Biochemist: Our target is an organic solvent tolerance-like N-terminal domain-containing protein from Entomospira entomophilus.

Its sequence is: MIQTWEIGSLIQEQSNLTLNNVIFNDIDSMSLEADYLQIFLEKKQWDGQNVHLKLKNNSEISIQSNFFTYNGLSKLALFTDQVLLINDSMHIRANSLEYNSLNDTMRLIDVGGSTS

The starting antibody Fv is: VH: EVQLVESGGGLVQPGGSLRLSCAASGFPLYKKRIHWVRQAPGKGLEWVASIYPYVDRTSYADSVKGRFTISADTSKNTAYLQMNSLRAEDTAVYYCARSPELIIGPNGNAELTKGYWGQGTLVTVSS VL: DIQMTQSPSSLSASVGDRVTITCRASQSIDNDLAWYQQKPGKAPKLLIYSASTLQSGVPSRFSGSRSGTDFTLTISSLQPEDFATYYCQQHFNGTWTFGQGTKVEIK

This is the structural model for those sequences.
Amino acid sequence: MIQTWEIGSLIQEQSNLTLNNVIFNDIDSMSLEADYLQIFLEKKQWDGQNVHLKLKNNSEISIQSNFFTYNGLSKLALFTDQVLLINDSMHIRANSLEYNSLNDTMRLIDVGGSTS
Amino acid sequence: EVQLVESGGGLVQPGGSLRLSCAASGFPLYKKRIHWVRQAPGKGLEWVASIYPYVDRTSYADSVKGRFTISADTSKNTAYLQMNSLRAEDTAVYYCARSPELIIGPNGNAELTKGYWGQGTLVTVSS
Amino acid sequence: DIQMTQSPSSLSASVGDRVTITCRASQSIDNDLAWYQQKPGKAPKLLIYSASTLQSGVPSRFSGSRSGTDFTLTISSLQPEDFATYYCQQHFNGTWTFGQGTKVEIK
Repeated sequence: MIQTWEIGSLIQEQSNLTLNNVIFNDIDSMSLEADYLQIFLEKKQWDGQNVHLKLKNNSEISIQSNFFTYNGLSKLALFTDQVLLINDSMHIRANSLEYNSLNDTMRLIDVGGSTS
Repeated sequence: EVQLVESGGGLVQPGGSLRLSCAASGFPLYKKRIHWVRQAPGKGLEWVASIYPYVDRTSYADSVKGRFTISADTSKNTAYLQMNSLRAEDTAVYYCARSPELIIGPNGNAELTKGYWGQGTLVTVSS
Repeated sequence: DIQMTQSPSSLSASVGDRVTITCRASQSIDNDLAWYQQKPGKAPKLLIYSASTLQSGVPSRFSGSRSGTDFTLTISSLQPEDFATYYCQQHFNGTWTFGQGTKVEIK
């Protein structure tokens, strides 16, 4: 498993990391860009701002939002505020998107936009 | 199975207070936006308020701002509507509701779930 | 606030008729418009979400369309169970606004 990080700045305070201008890439599964990312290592939680996730699965979905959280125990990501989901056939707006990374399913709340 | 059940309606005098409950089952309420909608006898539907507990965001109709407060208790999976300074025009059946969700599976196939409404609870504001 | 102007306020129709109900938003709401059916003493039932997407179990005689800020609910061949009050509802940006309703009555 190959994971790469490009980071504009990093501050570590004990088990908490604060990163700016982040690109995270897992070669087989996804990439995540964020303006701001805070990682709580003991909680296994990520909090991000102005994020762009690109999935490398059959759906080829990308997700953008103003806010993002990831729980490493439950494997659930939550994207909130001005959520935009795009692939070749979909352009969907929502206020919230929950992504289950275990089974690649998504639930969107306050959905607008279209599938075509 | 997803259900929403309202309770706490009743008769109250003008200027009085009442708290409505919306008990959710079949889903974690803190991850969903919950709305209150009311309908005065013989009248149309009027949106009252919403809460999205995950980010603690609330919104209110102008007609109830400053008098009503929406909240949620995640440990009880229940949303509340605290209604203060009640007026005769607040008399209505109060519904709680949740919008449909879009489910996208691993192949990118999309399905829209049903919207969910409770049965309603009657609030009567009268001397 | 987004205002929804629904018309007509009532209409009379016969079984088999094509019925059209319109709703106009006071500003752009993209496709974020829902249609509800309500019968007396019952909670509203969602028919259409996001302007044109039918809810599961809703008959195909119901359809929705959009032109700019104008939205239309069409019942292609009215059935006895369709006599009810219909509401449009914007769902843009996490708030809701309902139109005033259209009562569909037996002619």

Where is the site?

Structural biologist: On a set of strands and neighbouring loops, where hydrophobic target residues such as Leu108, Ile109 and Val111 lie among charged Arg93, Glu98, Arg107 and Asp110. Antibody residues carry HC or LC for the heavy or light chain, numbered sequentially along each; all others are the target's. The structures and effects on binding are a prediction model's presumably reasonable guesses, not measurements.

Biochemist: What does LC Asp32 to Tyr do?

Structural biologist: Predicted binding is stronger. This CDR-L1 residue gives up a salt bridge with Arg93 and lays its ring against Asp110, Val111 and Gly112. Covering that loop seems worth more than the charge pair. This candidate becomes the template, the best design so far, on which further changes are made.

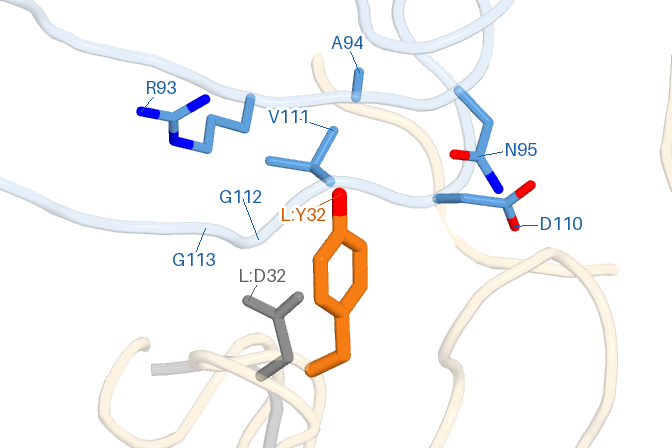
LC Asp32 to Tyr, with the old side chain gray, the new one orange and target residues, including Arg93, Asp110 and Val111, blue. Here and below, any dashes link polar atoms that lie close in one sampled model; the description keeps to bonds found in a majority of the models.

Biochemist: And LC Tyr32 to Glu?

Structural biologist: It comes out behind in the prediction. Glutamate still reaches Val111 and Gly112 but loses Asp110, and HC Tyr54 parts from Glu98. An acid probably suits this acidic loop less well than a broad, neutral ring.

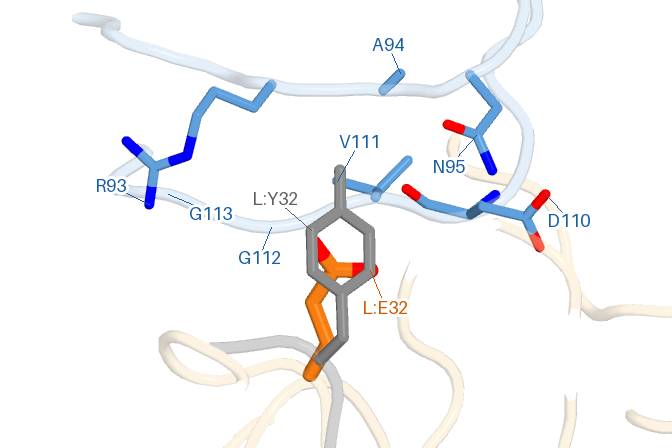
LC Tyr32 to Glu beside target Asp110, Val111 and Gly112.

Biochemist: What about HC Arg33 to Ile with HC Tyr54 to Asp?

Structural biologist: The modelled interface deteriorates sharply. In CDR-H1, isoleucine trades a salt bridge with Asp110 for contact with Ile109. In CDR-H2, tyrosine rests against Leu78 and Glu98 and hydrogen-bonds to the latter, whereas aspartate sets a negative charge beside that acid. Repulsion is a plausible cause, though the changes come together.

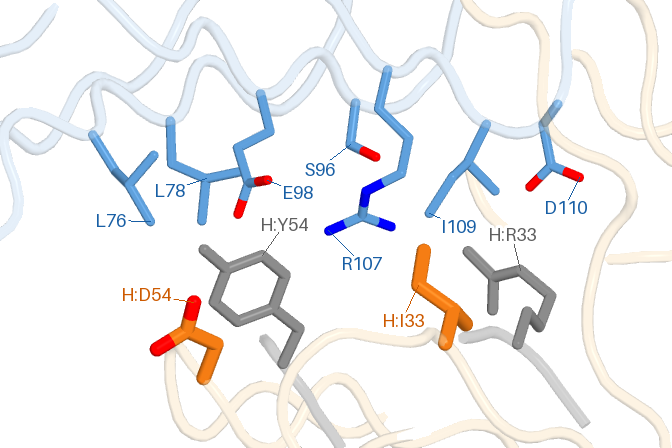
HC Tyr54 to Asp and HC Arg33 to Ile, with target Leu78, Glu98, Ile109 and Asp110.

Biochemist: How does HC Ser99 to Lys fare?

Structural biologist: Predicted binding is far weaker. This CDR-H3 serine only grazes Asp110. Lysine might seem a natural partner for the acid, but the candidate cannot be placed reliably, so no contacts explain the result.

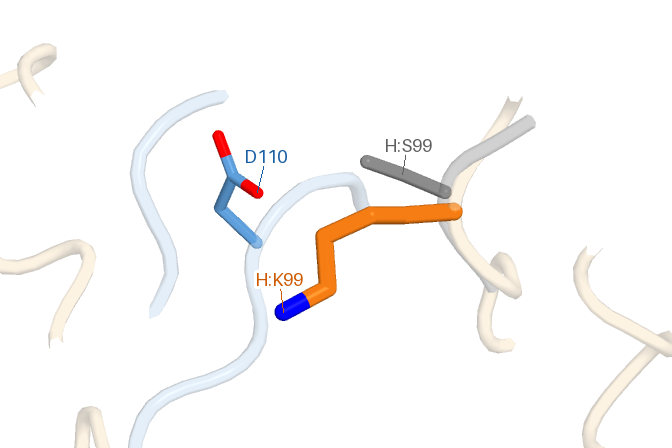
HC Ser99 to Lys near target Asp110.

Biochemist: Take HC Glu101 to Trp with LC Asn93 to Ser.

Structural biologist: That pair is far inferior by the score. In the template, HC Glu101 lies against Arg107 and Ile109 and forms a salt bridge with the arginine, while LC Asn93 just brushes Asn95. The candidate's position is uncertain, so blaming the lost charge pair is only a guess.

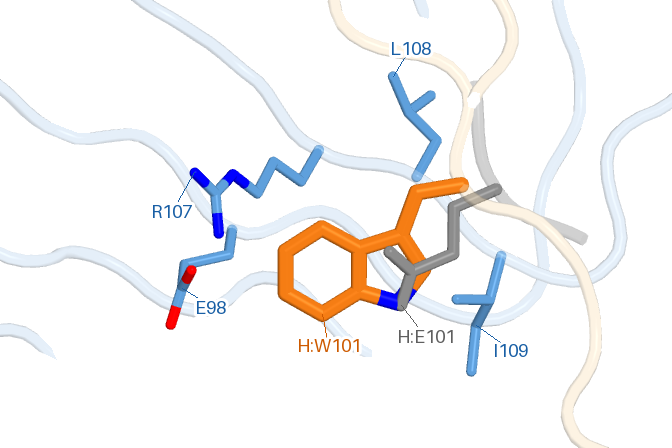
HC Glu101 to Trp, with target Arg107 and Ile109.

Biochemist: What happens with HC Ile104 to Leu?

Structural biologist: Predicted binding is weaker. This CDR-H3 residue keeps its backbone hydrogen bond to Met106 and its contacts with Met90 and Leu108, but loses Leu85. Nearby, HC Leu102 loses packing against Ile92 and Leu108. The hydrophobic patch appears sensitive to where a side chain branches.

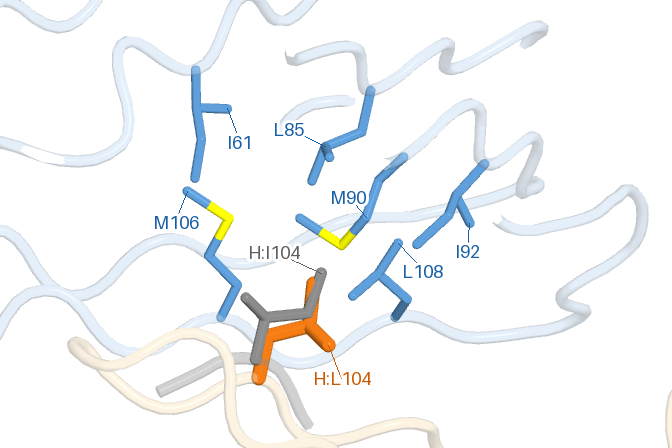
HC Ile104 to Leu among target Leu85, Met90, Met106 and Leu108.

Biochemist: And HC Lys31 to Glu with LC His91 to Tyr?

Structural biologist: They fall far behind in the prediction. The CDR-H1 lysine's salt bridge with Glu98 gives way to two acids side by side. In CDR-L3, tyrosine presses on Val111, which histidine scarcely reaches. The charge reversal looks unfavorable, but the larger ring may share the blame.

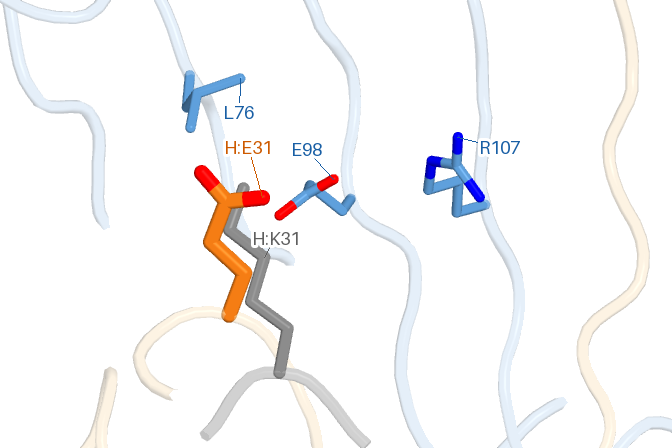
HC Lys31 to Glu near target Glu98 and Arg107.

Biochemist: How about HC Lys32 to His with HC Tyr52 to Phe?

Structural biologist: The modelled interface improves. Lysine holds a positive charge close to Arg107; histidine instead rests against that arginine and hydrogen-bonds to it. Phenylalanine gives up tyrosine's hydrogen bond to Ser96 but still covers Ser96 and Ile109. Relief of repulsion may contribute, although neither change is tested alone. Both enter the template.

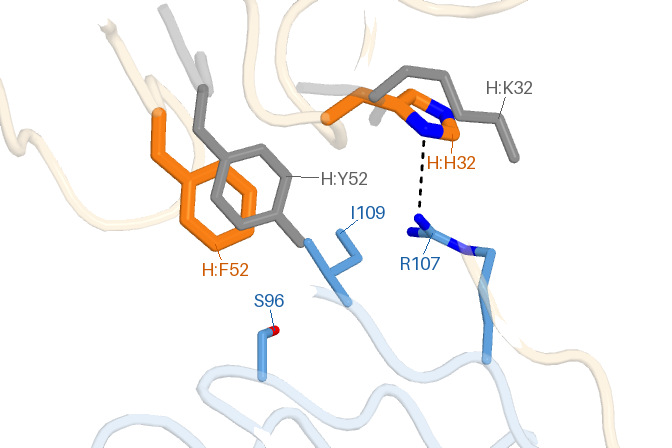
HC Tyr52 to Phe and HC Lys32 to His, with target Ser96, Arg107 and Ile109.

Biochemist: What comes of HC Leu102 to Tyr with HC Ile104 to Phe?

Structural biologist: The candidate is inferior by the score. The backbone hydrogen bonds to Leu108 and Met106 survive, and tyrosine meets Val111 as leucine does. Phenylalanine exchanges Met90 for Ile92, while HC His32 loses its hydrogen bond to Arg107 and LC Asp30 its salt bridge with Arg93. Perhaps the added bulk disturbs the fit elsewhere.

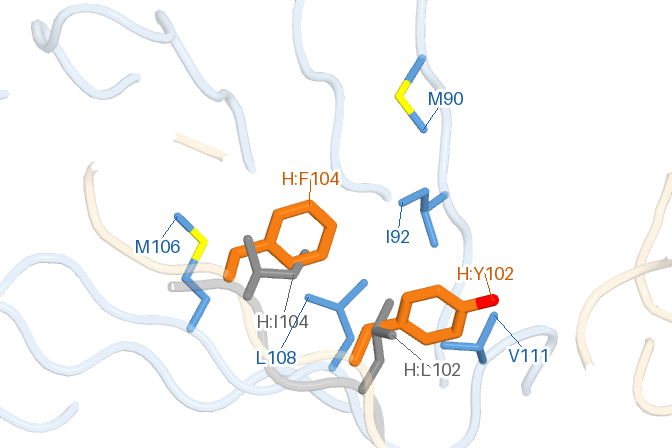
HC Ile104 to Phe and HC Leu102 to Tyr, with target Ile92, Leu108 and Val111.

Biochemist: And HC Ile104 to Lys with LC Tyr32 to Lys?

Structural biologist: Predicted binding is much weaker, and no dependable arrangement emerges. The template's isoleucine sits against Met90 and Leu108, and its tyrosine against Arg93 and the Asp110 to Gly112 loop. Positive charges could be costly both in a hydrophobic patch and beside an arginine.

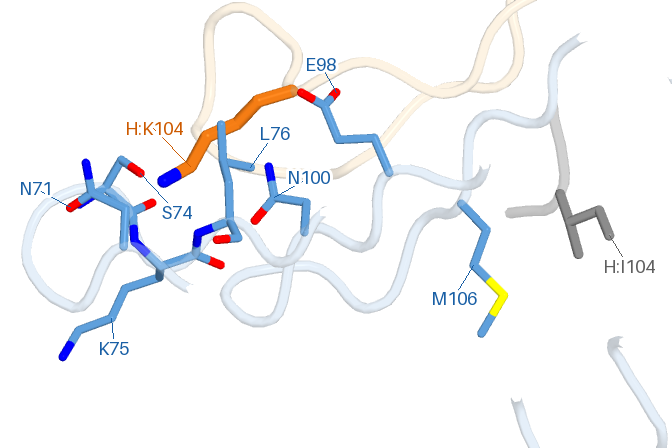
HC Ile104 to Lys, laid onto the template's pose, with target Leu76, Glu98 and Met106.

Biochemist: What about HC Arg33 to Ile with LC Asn93 to Gly?

Structural biologist: This comes out ahead in the prediction. Isoleucine again exchanges the Asp110 salt bridge for contact with Ile109, and LC His91 now settles against Asp110. Glycine, like asparagine, hardly reaches Asn95. Neither change can take sole credit, but the result suggests that HC Tyr54 to Asp is the trouble in the earlier pairing. Both changes join the template.

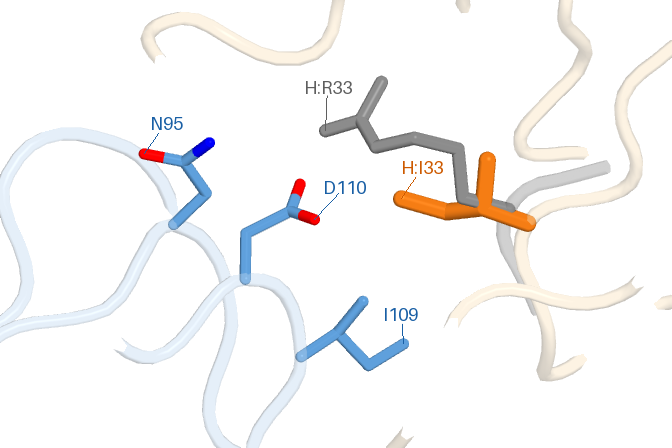
HC Arg33 to Ile beside target Ile109 and Asp110.

Biochemist: How does HC Ile104 to Asn do?

Structural biologist: The modelled interface deteriorates badly. The backbone hydrogen bond to Met106 remains, but packing against Met106 and Leu108 disappears. Backbone pairing alone seems insufficient, and a polar amide is probably a poor match for these oily neighbours.

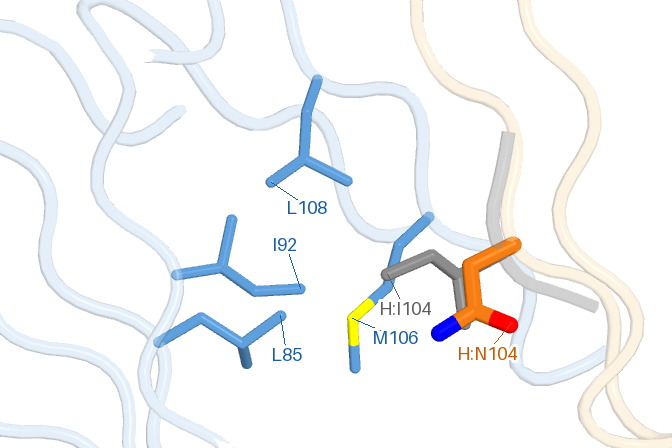
HC Ile104 to Asn, with target Met106 and Leu108.

Biochemist: Take HC His32 to Trp with LC His91 to Val.

Structural biologist: By the score, that is far inferior. Tryptophan still leans on Arg107 but lacks histidine's hydrogen bond. Valine loses Asp110 and finds no lasting partner, and LC Tyr32 loses Asp110 too. HC Leu102 gains hydrophobic contacts, apparently without making up the difference.

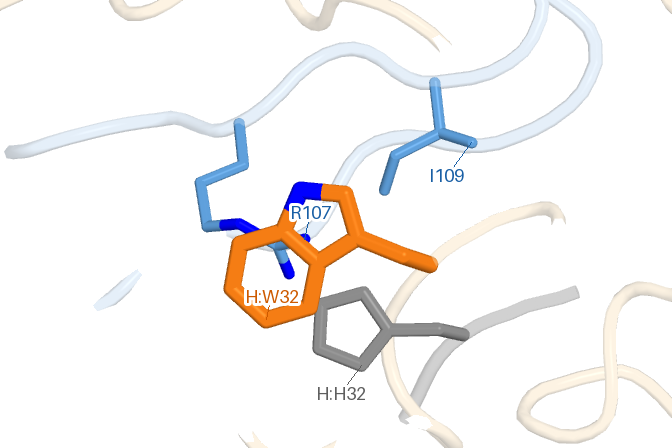
HC His32 to Trp near target Arg107 and Ile109.

Biochemist: What happens with HC Phe52 to Thr and LC Tyr32 to Thr?

Structural biologist: Predicted binding is weaker. HC Thr52 loses the ring's hold on Ser96 and Ile109, while LC Thr32 merely skims Arg93, Val111 and Gly112. HC Tyr54 also leaves Glu98 for Thr80 and Ser96. Threonine is probably too short to cover what the rings cover.

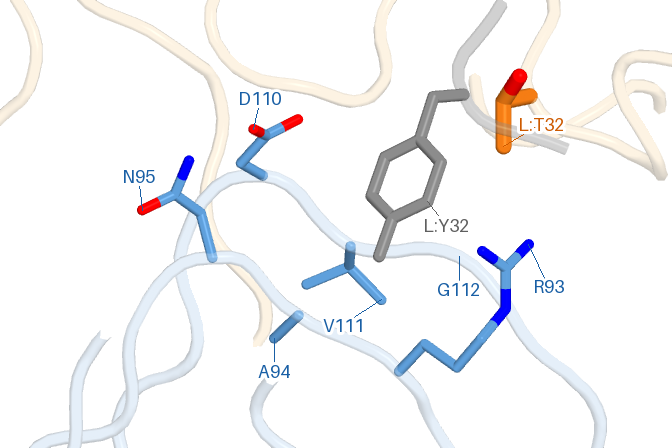
LC Tyr32 to Thr, with target Arg93, Val111 and Gly112.

Biochemist: And HC His32 to Lys with LC His91 to Tyr?

Structural biologist: The pair lands far behind in the prediction. Lysine replaces the hydrogen bond and packing at Arg107 with a nearby like charge, and tyrosine meets Val111 and Gly112 instead of Asp110. The antibody shifts, with HC Tyr54 losing Glu98 and HC Arg57 pairing with Asp110, so the cause is hard to assign.

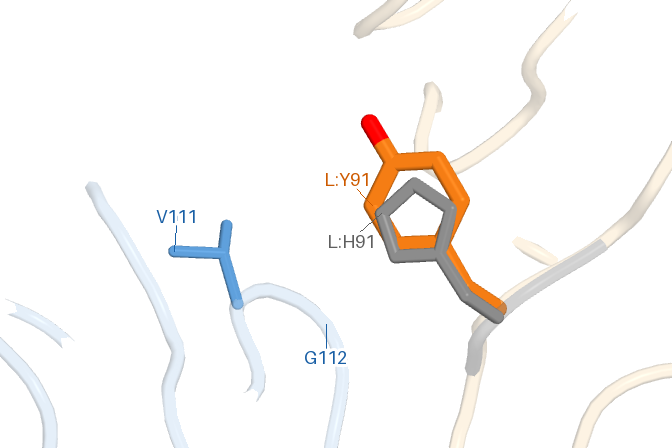
LC His91 to Tyr near target Val111 and Gly112, with the template laid onto the new pose.

Biochemist: Which design is best overall?

Structural biologist: The template carrying HC His32, HC Ile33, HC Phe52, LC Tyr32 and LC Gly93, whose predicted binding is far stronger than the starting design's and whose interface is confidently modelled.

Its sequence is: VH: EVQLVESGGGLVQPGGSLRLSCAASGFPLYKHIIHWVRQAPGKGLEWVASIFPYVDRTSYADSVKGRFTISADTSKNTAYLQMNSLRAEDTAVYYCARSPELIIGPNGNAELTKGYWGQGTLVTVSS VL: DIQMTQSPSSLSASVGDRVTITCRASQSIDNYLAWYQQKPGKAPKLLIYSASTLQSGVPSRFSGSRSGTDFTLTISSLQPEDFATYYCQQHFGGTWTFGQGTKVEIK

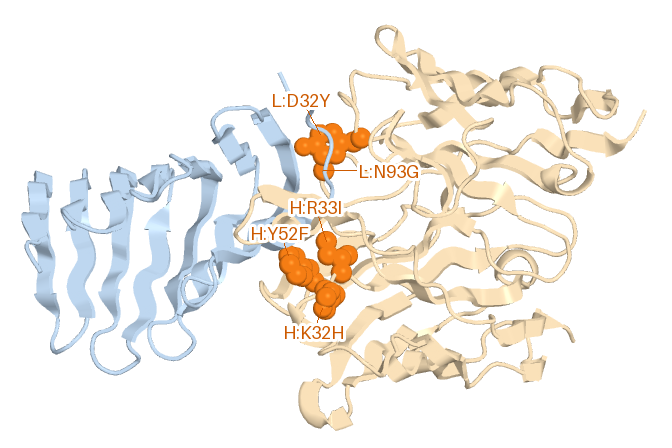
The final complex, with the target pale blue, the antibody pale orange and side chains that differ from the start as orange spheres.

Biochemist: So what does this target want from a binder?

Structural biologist: The predictions favor a CDR-H3 that pairs its backbone with Leu108 and Met106 through HC Leu102 and HC Ile104, with isoleucine the best fit among the side chains tried at the latter. Around it, they favor complementary polar partners: HC Lys31 and HC Tyr54 for Glu98, and HC Glu101 and HC His32 for Arg107. They also favor an aromatic ring at LC Tyr32 over the Asp110 to Gly112 loop, LC His91 beside Asp110, and hydrophobic cover for Ile109 from HC Ile33 and HC Phe52.

They disfavor like charges near Glu98 or Arg107, polar replacements for HC Ile104, lysine in place of HC Ser99, and shrinking the contacting rings. The evidence is most direct for LC Tyr32, HC Ser99 and HC Ile104, where changes are made singly; the rest is inferred from pairs.